Student: The target is a polyketide dehydratase, and this site mixes greasy side chains with glutamines and exposed backbone. How can a 67-residue minibinder cover the hydrophobic parts while accommodating the polar ones?

The target sequence is: MFLRSMFAVSAEMGALSGHLPERGLIPGVILPGSHTMQAFAQSGVLLYQLSSAPLADDEATLVGTVKSRFLAPVVPGDQVVLDVRADRHSGRTFAFSAGVTVAGRPVAAFRGAMSRVRLDPAGARPW

The starting binder is: WVSWLKGYYPSPSSRRAGIFAVDFYQAQIEKVEAQLKTETDEKERAILEALLRIAQREKRVLEIGLQ

Predicted complex (target, then binder):
Amino acid sequence: MFLRSMFAVSAEMGALSGHLPERGLIPGVILPGSHTMQAFAQSGVLLYQLSSAPLADDEATLVGTVKSRFLAPVVPGDQVVLDVRADRHSGRTFAFSAGVTVAGRPVAAFRGAMSRVRLDPAGARPW
Amino acid sequence: WVSWLKGYYPSPSSRRAGIFAVDFYQAQIEKVEAQLKTETDEKERAILEALLRIAQREKRVLEIGLQ
Repeated sequence: MFLRSMFAVSAEMGALSGHLPERGLIPGVILPGSHTMQAFAQSGVLLYQLSSAPLADDEATLVGTVKSRFLAPVVPGDQVVLDVRADRHSGRTFAFSAGVTVAGRPVAAFRGAMSRVRLDPAGARPW
Repeated sequence: WVSWLKGYYPSPSSRRAGIFAVDFYQAQIEKVEAQLKTETDEKERAILEALLRIAQREKRVLEIGLQ
């Protein structure tokens, strides 16, 4: 099972990456990799819930691990495409991965895992 | 939910990450809504409607966490 997600990179997102060094004659304004990683995790949540029984009101999904490779910079004006796939769906756990492209060029790759957890109103944390 | 749970937000910029996540889900909602305007296959429509409902719920959860 798979899910394709996409988003357009705005100039505001590039301004939020102002911690990246400016490069010589070409300014170094790029999308922070943390935004692409966020898109990956949220895409995984969508894919998990599409392939699972609906969450109860006292349930949530918790992304536990993310491994990332950043292959090329992403800049304002890019349309980012994530092709997310289920790698393992076992009970309450879900492993998923994605290739990320801009105009067909690979820019990142991710692997991750999440768990379906029950929120405990008695104050104990589900993790 | 994600803001209080051990999770994916690895940066001291967690509020900025939360705002991005809301905008990301909104983009998926808009994409799905556009697809639903032209999709006629019942099975595909059911998948798109489920995705829409899930994305709307997850967006709302994130919005509450940003208050």

Tutor: We can compare binder mutations step by step against the baseline, meaning the best design so far. All structures and binding effects here are computed, not measured.

Student: Following Ala50 to Lys, how does the binder compare with the starting design?

Tutor: It is predicted to bind better, and becomes the baseline. Alanine, in the binder's second helix, only grazes target Leu50. Lysine lies against that leucine and hydrogen bonds to the backbone of target Leu50 and Ser52. Its long hydrocarbon stem and polar tip seem to suit this spot, although the pose also shifts.

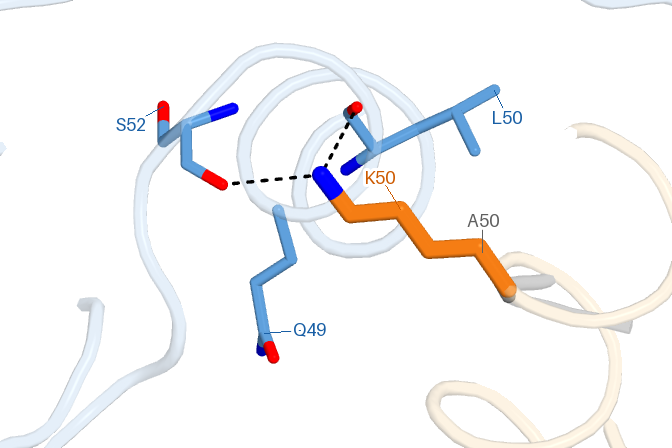
Ala50 to Lys, with the old side chain gray, the new one orange, and target Gln49, Leu50 and Ser52 blue. These views use one predicted model apiece and draw its polar contacts as dashes; only those that persist from model to model count as bonds in the text.

Student: Is the variant with Trp1 to Asp, Val2 to Leu and Leu62 to Asp an improvement?

Tutor: Yes, a predicted improvement, and all three carry forward. Binder position 1 trades packing on target Val66 for a light touch on Asp57, while neither other new residue makes steady contact. The pose moves, bringing binder Trp4 against target Leu119 and Arg125. No single mutation can take the credit.

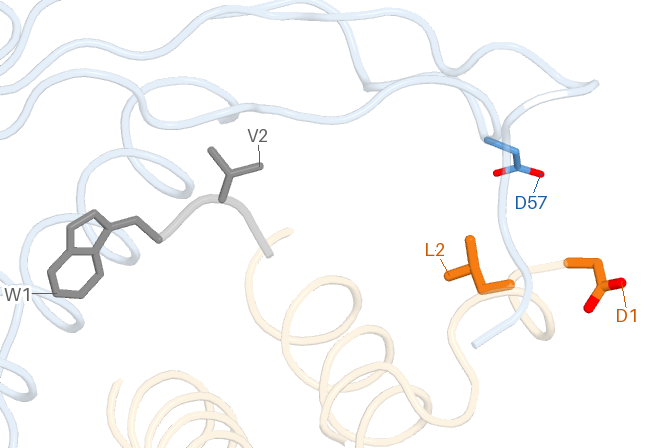
Trp1 to Asp and Val2 to Leu near target Asp57, with the old binder laid onto the new pose.

Student: If we introduce Gln28 to Phe, should we expect the binder to improve?

Tutor: No, expect no meaningful change, so the baseline stays. This first-helix glutamine touches target Ser5 and Leu46 and hydrogen bonds to the backbone of Met6. Phenylalanine gives up that bond but reaches target Leu3, so added packing may offset the loss.

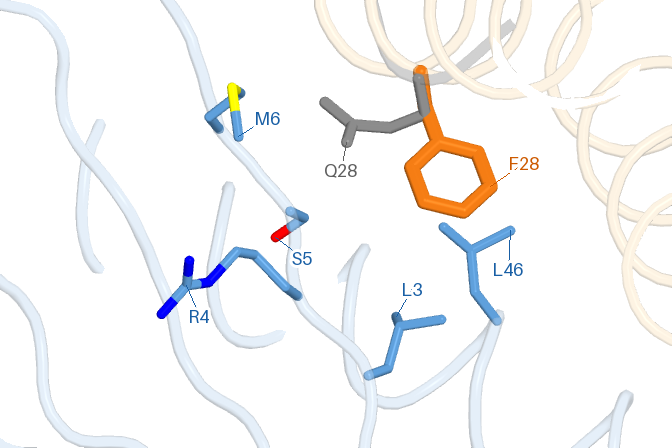
Gln28 to Phe beside target Leu3, Ser5, Met6 and Leu46.

Student: With Phe24 to Leu, would you call the binder stronger or weaker?

Tutor: Weaker, by prediction. From the first helix, the ring contacts target Ser5, Phe7, Ala39 and Gln42. Leucine keeps all but Ser5. It is still hydrophobic, but probably fills the space less completely.

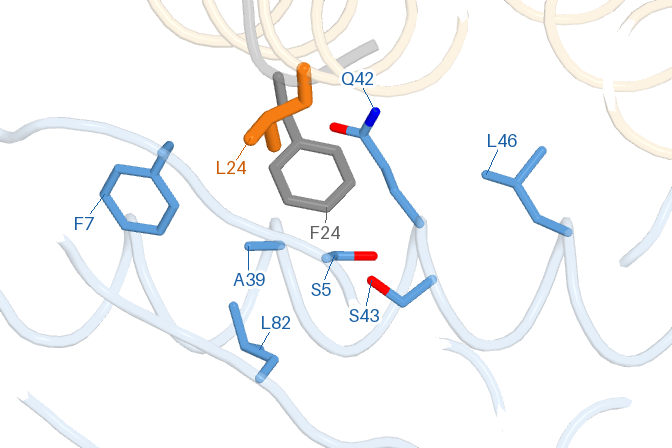
Phe24 to Leu among target Ser5, Phe7, Ala39 and Gln42.

Student: Suppose the mutation is Phe24 to Gln. Does that make a poorer binder?

Tutor: Yes, a far poorer one in the model, so Phe24 stays. Glutamine touches target Phe7 and Gln42 but loses Ser5 and Ala39. Together with the leucine result, this suggests that both size and hydrophobicity matter here.

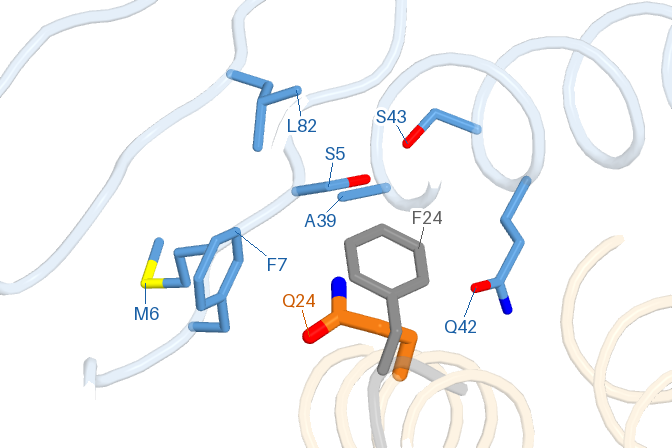
Phe24 to Gln among target Ser5, Phe7, Ala39 and Gln42.

Student: Is binding gained or reduced with Ile54 to Ser?

Tutor: Predicted binding is reduced. Isoleucine on the second helix covers target Leu46, Gln49 and Leu50. Serine hydrogen bonds to that glutamine but leaves both leucines, and the new bond apparently cannot replace the hydrophobic contact.

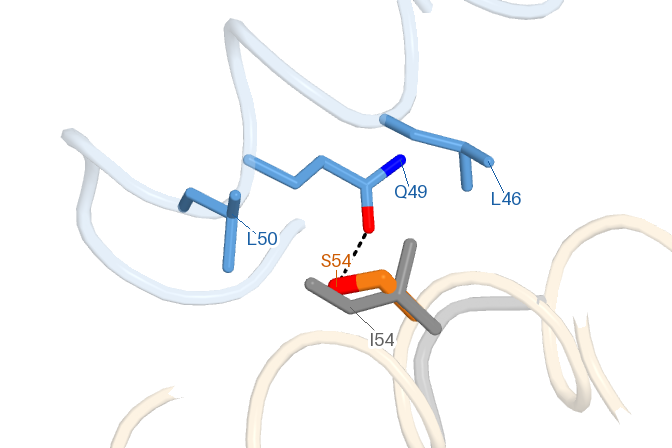
Ile54 to Ser facing target Leu46, Gln49 and Leu50.

Student: After Gln28 to Glu, how does the binder compare with the baseline?

Tutor: It is predicted to bind worse. Glutamate keeps target Leu46 but loses Ser5 and the backbone bond to Met6. Phenylalanine loses that bond without penalty, so the likely trouble is introducing a charge with no extra packing to compensate.

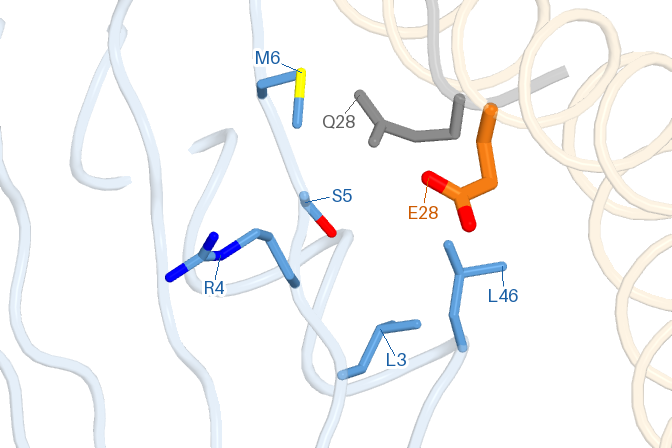
Gln28 to Glu beside target Ser5, Met6 and Leu46.

Student: Is the Ile47 to Trp variant an improvement?

Tutor: No, it is modelled as on par, and isoleucine stays. Both residues reach from the second helix to target Leu50, and tryptophan also meets target Leu3. The contacts don't explain why that addition brings no benefit.

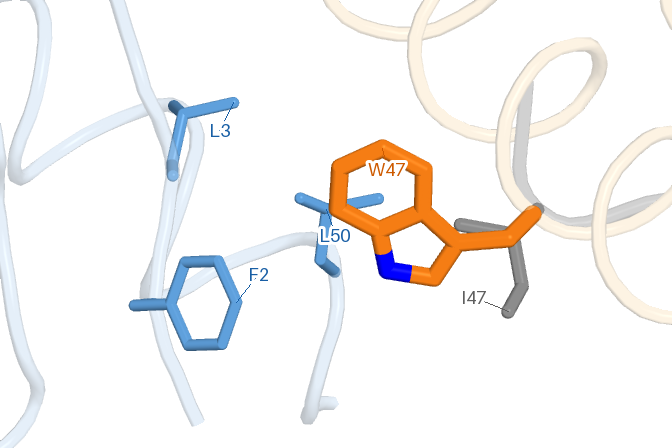
Ile47 to Trp near target Phe2, Leu3 and Leu50.

Student: Should we expect Lys6 to Pro to improve the binder?

Tutor: Yes, improvement is expected, and this becomes the baseline. The loop lysine has no steady contact, and proline merely brushes target Thr61. However, the pose shifts: binder Trp4 leaves target Leu119 and Arg125 for Ala41 and Gln42, and forms a backbone-to-backbone hydrogen bond with target Val63. Proline restricts backbone motion, so it may favor this arrangement of the loop.

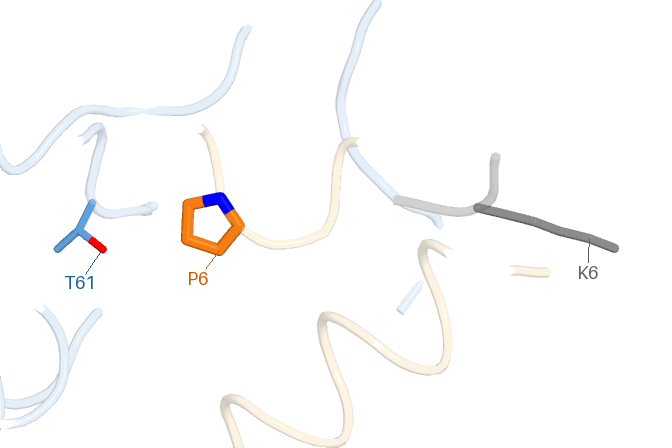
Lys6 to Pro near target Thr61, with the old binder laid onto the new pose.

Student: Does Lys31 to Tyr give a stronger or weaker binder?

Tutor: Much weaker, the prediction says. This first-helix lysine rests on target Met6 and hydrogen bonds to the backbone of Arg4. Tyrosine keeps only the packing. The pose also changes, and binder Trp4 loses its new contacts, so the cost may extend beyond one bond.

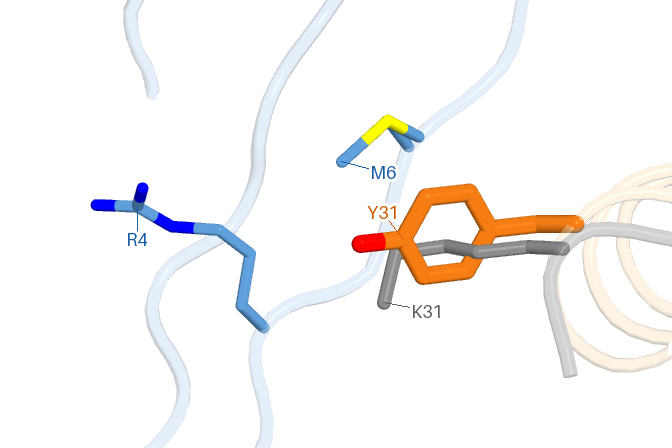
Lys31 to Tyr beside target Arg4 and Met6.

Student: Suppose Asp1 to Asn is present. Is the binder poorer?

Tutor: No, it is predicted to be about as good, and aspartate stays. In the baseline this terminal residue has no steady contact, and asparagine only skims target Val66. The charge seems to matter little here.

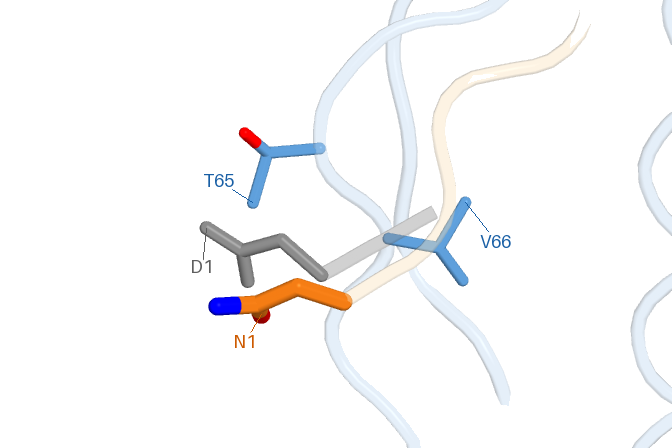
Asp1 to Asn near target Thr65 and Val66.

Student: Is binding gained or reduced with Ala21 to His?

Tutor: Reduced, in the model. This first-helix alanine hydrogen bonds through its backbone to target Gln42. Histidine keeps that bond, adds another, and packs against target Gln38 and Gln42. Those contacts don't explain the decline, though crowding or burial of a polar ring might.

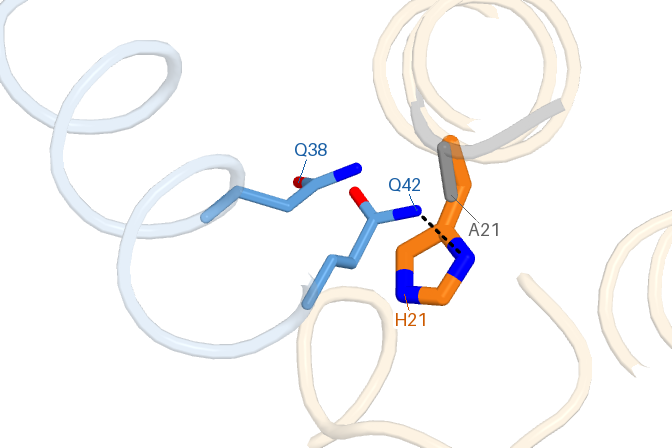
Ala21 to His facing target Gln38 and Gln42.

Student: Following Ala17 to Tyr, Phe20 to Val and Tyr25 to Trp, how does the binder compare?

Tutor: It is predicted to bind far worse. All three lie in the first helix. Tyr17 engages target Gln38 and Trp25 adds target Val45, but Val20 loses target Phe7, Met13 and Ala39, keeping only His35 and Gln38. Losing the phenylalanine ring is a plausible cause, but the pose shifts and this step isolates no mutation.

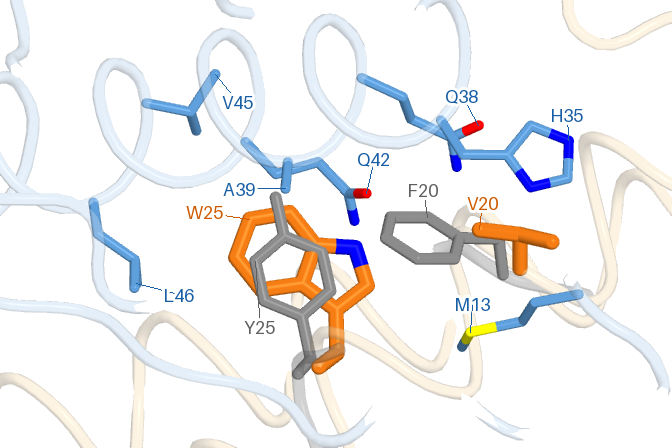
Phe20 to Val and Tyr25 to Trp, with target Met13, His35, Gln38, Gln42, Val45 and Leu46.

Student: Is Tyr25 to Lys an improvement over the baseline?

Tutor: No, it is a predicted setback. Tyrosine lies against target Gln42 and Leu46. Lysine hydrogen bonds to the glutamine but leaves the leucine, and binder Trp4 loses some contacts too. As at binder position 54, a polar bond seems a poor exchange for hydrophobic cover.

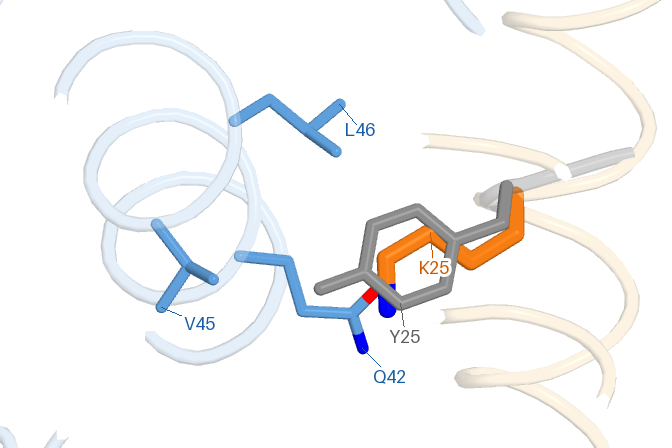
Tyr25 to Lys facing target Gln42, Val45 and Leu46.

Student: If we introduce Tyr25 to Leu, should we expect improvement?

Tutor: No, expect little change, so tyrosine stays. Leucine preserves the packing on both target Gln42 and Leu46. Set beside lysine, it suggests that this position needs nonpolar bulk more than a ring or hydroxyl.

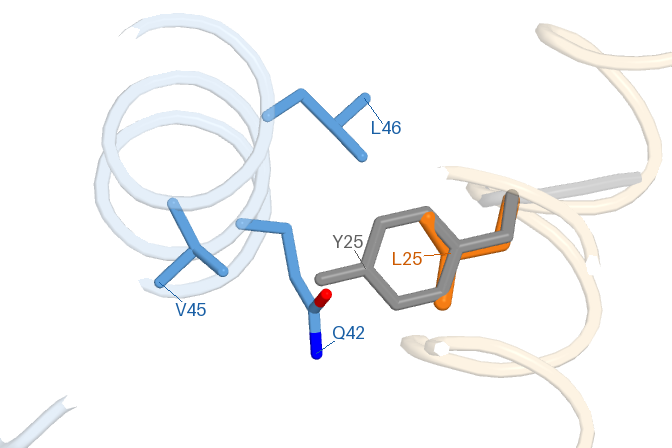
Tyr25 to Leu facing target Gln42, Val45 and Leu46.

Student: With Gly7 to Asn, Phe20 to Arg and Arg57 to Met, is the binder stronger or weaker?

Tutor: Far weaker by prediction, and the model cannot place it reliably, so its contacts are unknown. In the baseline, the binder's loop Gly7 and second-helix Arg57 make little or no contact, whereas Phe20 sits against target Phe7, Met13 and their neighbors. A charge there could be costly, but the three effects cannot be separated.

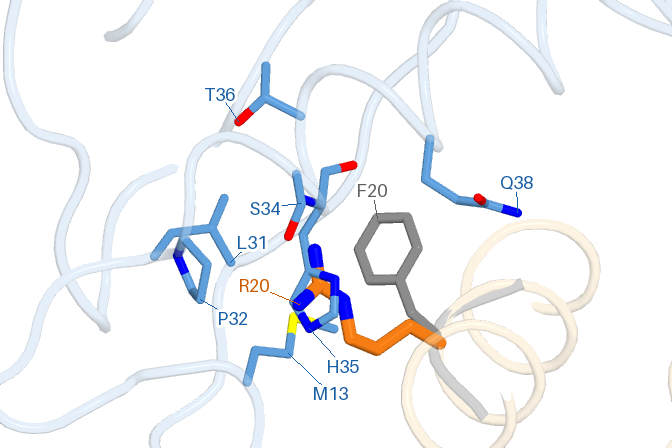
Phe20 to Arg near target Met13, His35 and Gln38, with the variant laid onto the earlier design's pose.

Student: Suppose we have Lys50 to Arg. Does the binder become poorer?

Tutor: No, it is computed to be about as good, and lysine stays. Arginine still rests on target Leu50 and bonds to the backbone of Ser52, while its other backbone bond moves from target Leu50 to Gln49. Either long, positive side chain appears to serve.

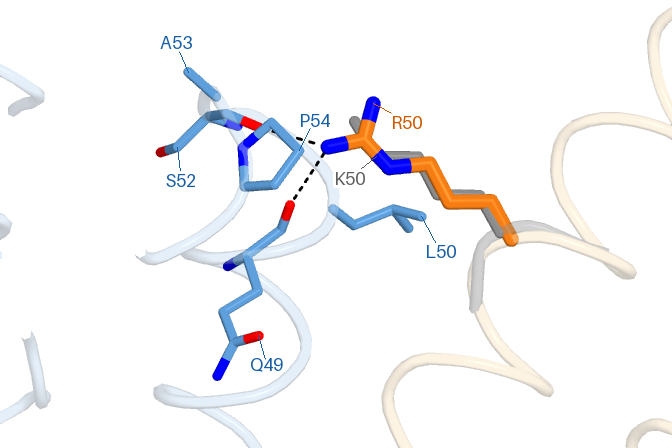
Lys50 to Arg beside target Gln49, Leu50 and Ser52.

Student: Is binding gained or reduced with Pro6 to Leu, Gln28 to His and Val61 to Met?

Tutor: Predicted binding is reduced. Binder Leu6 reaches target Leu62 and Trp127, while second-helix position 61 loses that tryptophan. Binder His28 adds target Leu3 and hydrogen bonds to Ser5 instead of Met6. The pose shifts, and binder Trp4 loses target Val63. Any of the three mutations could contribute.

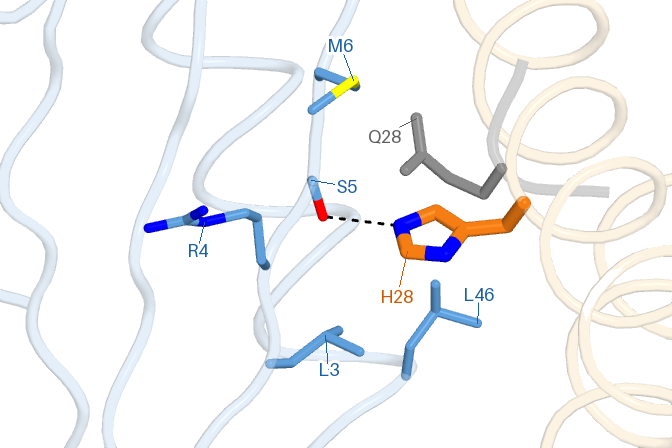
Gln28 to His beside target Leu3, Ser5, Met6 and Leu46.

Student: Following Ile64 to Leu, how does the binder compare with the baseline?

Tutor: It is predicted to bind comparably, so isoleucine stays. Near the end of the second helix, isoleucine touches target Trp127, while leucine has no steady contact. The pose moves, and binder Trp4 loses its packing on target Ala41 and Gln42 and its bond to Val63. The contacts don't explain the tie, which cautions against attributing other outcomes to Trp4 alone.

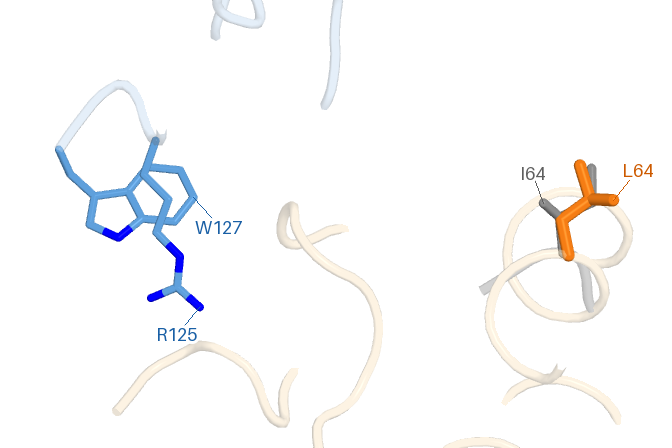
Ile64 to Leu near target Arg125 and Trp127.

Student: Which design is best overall?

Tutor: The one combining Ala50 to Lys, Trp1 to Asp, Val2 to Leu, Leu62 to Asp and Lys6 to Pro. It is predicted to bind far better than the start, with a confidently modelled interface.

Its sequence is: DLSWLPGYYPSPSSRRAGIFAVDFYQAQIEKVEAQLKTETDEKERAILEKLLRIAQREKRVDEIGLQ

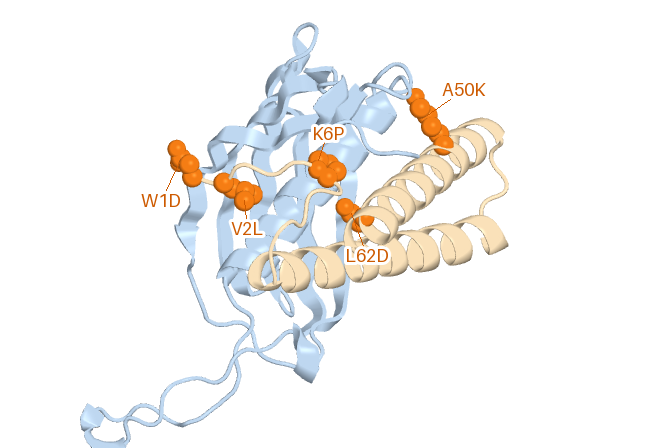
The whole final complex, with the target pale blue, the binder pale orange, and side chains that differ from the start as orange spheres.

Student: So what does this target want from a binder?

Tutor: The predictions favor a hydrophobic center. Binder Phe20 and Phe24 place rings around target Phe7 and Ala39, with the clearest evidence at 24, since 20 changes only alongside other positions. Target Leu46 is best covered by nonpolar bulk, from binder Ile54 and either tyrosine or leucine at 25. Small alanine is favored over histidine at 21.

Around that center, they favor hydrogen bond donors that reach the target's backbone: lysine at binder position 31, lysine or arginine at 50, and glutamine at 28, where phenylalanine does about as well. In the binder's opening loop they favor Pro6, with Trp4 lying against target Val63.

They argue against smaller or polar replacements at binder positions 24 and 54, and probably 20, and against lysine at 25, glutamate at 28 and tyrosine at 31. Above all, they favor keeping the hydrophobic patch covered and adding hydrogen bonds at its rim.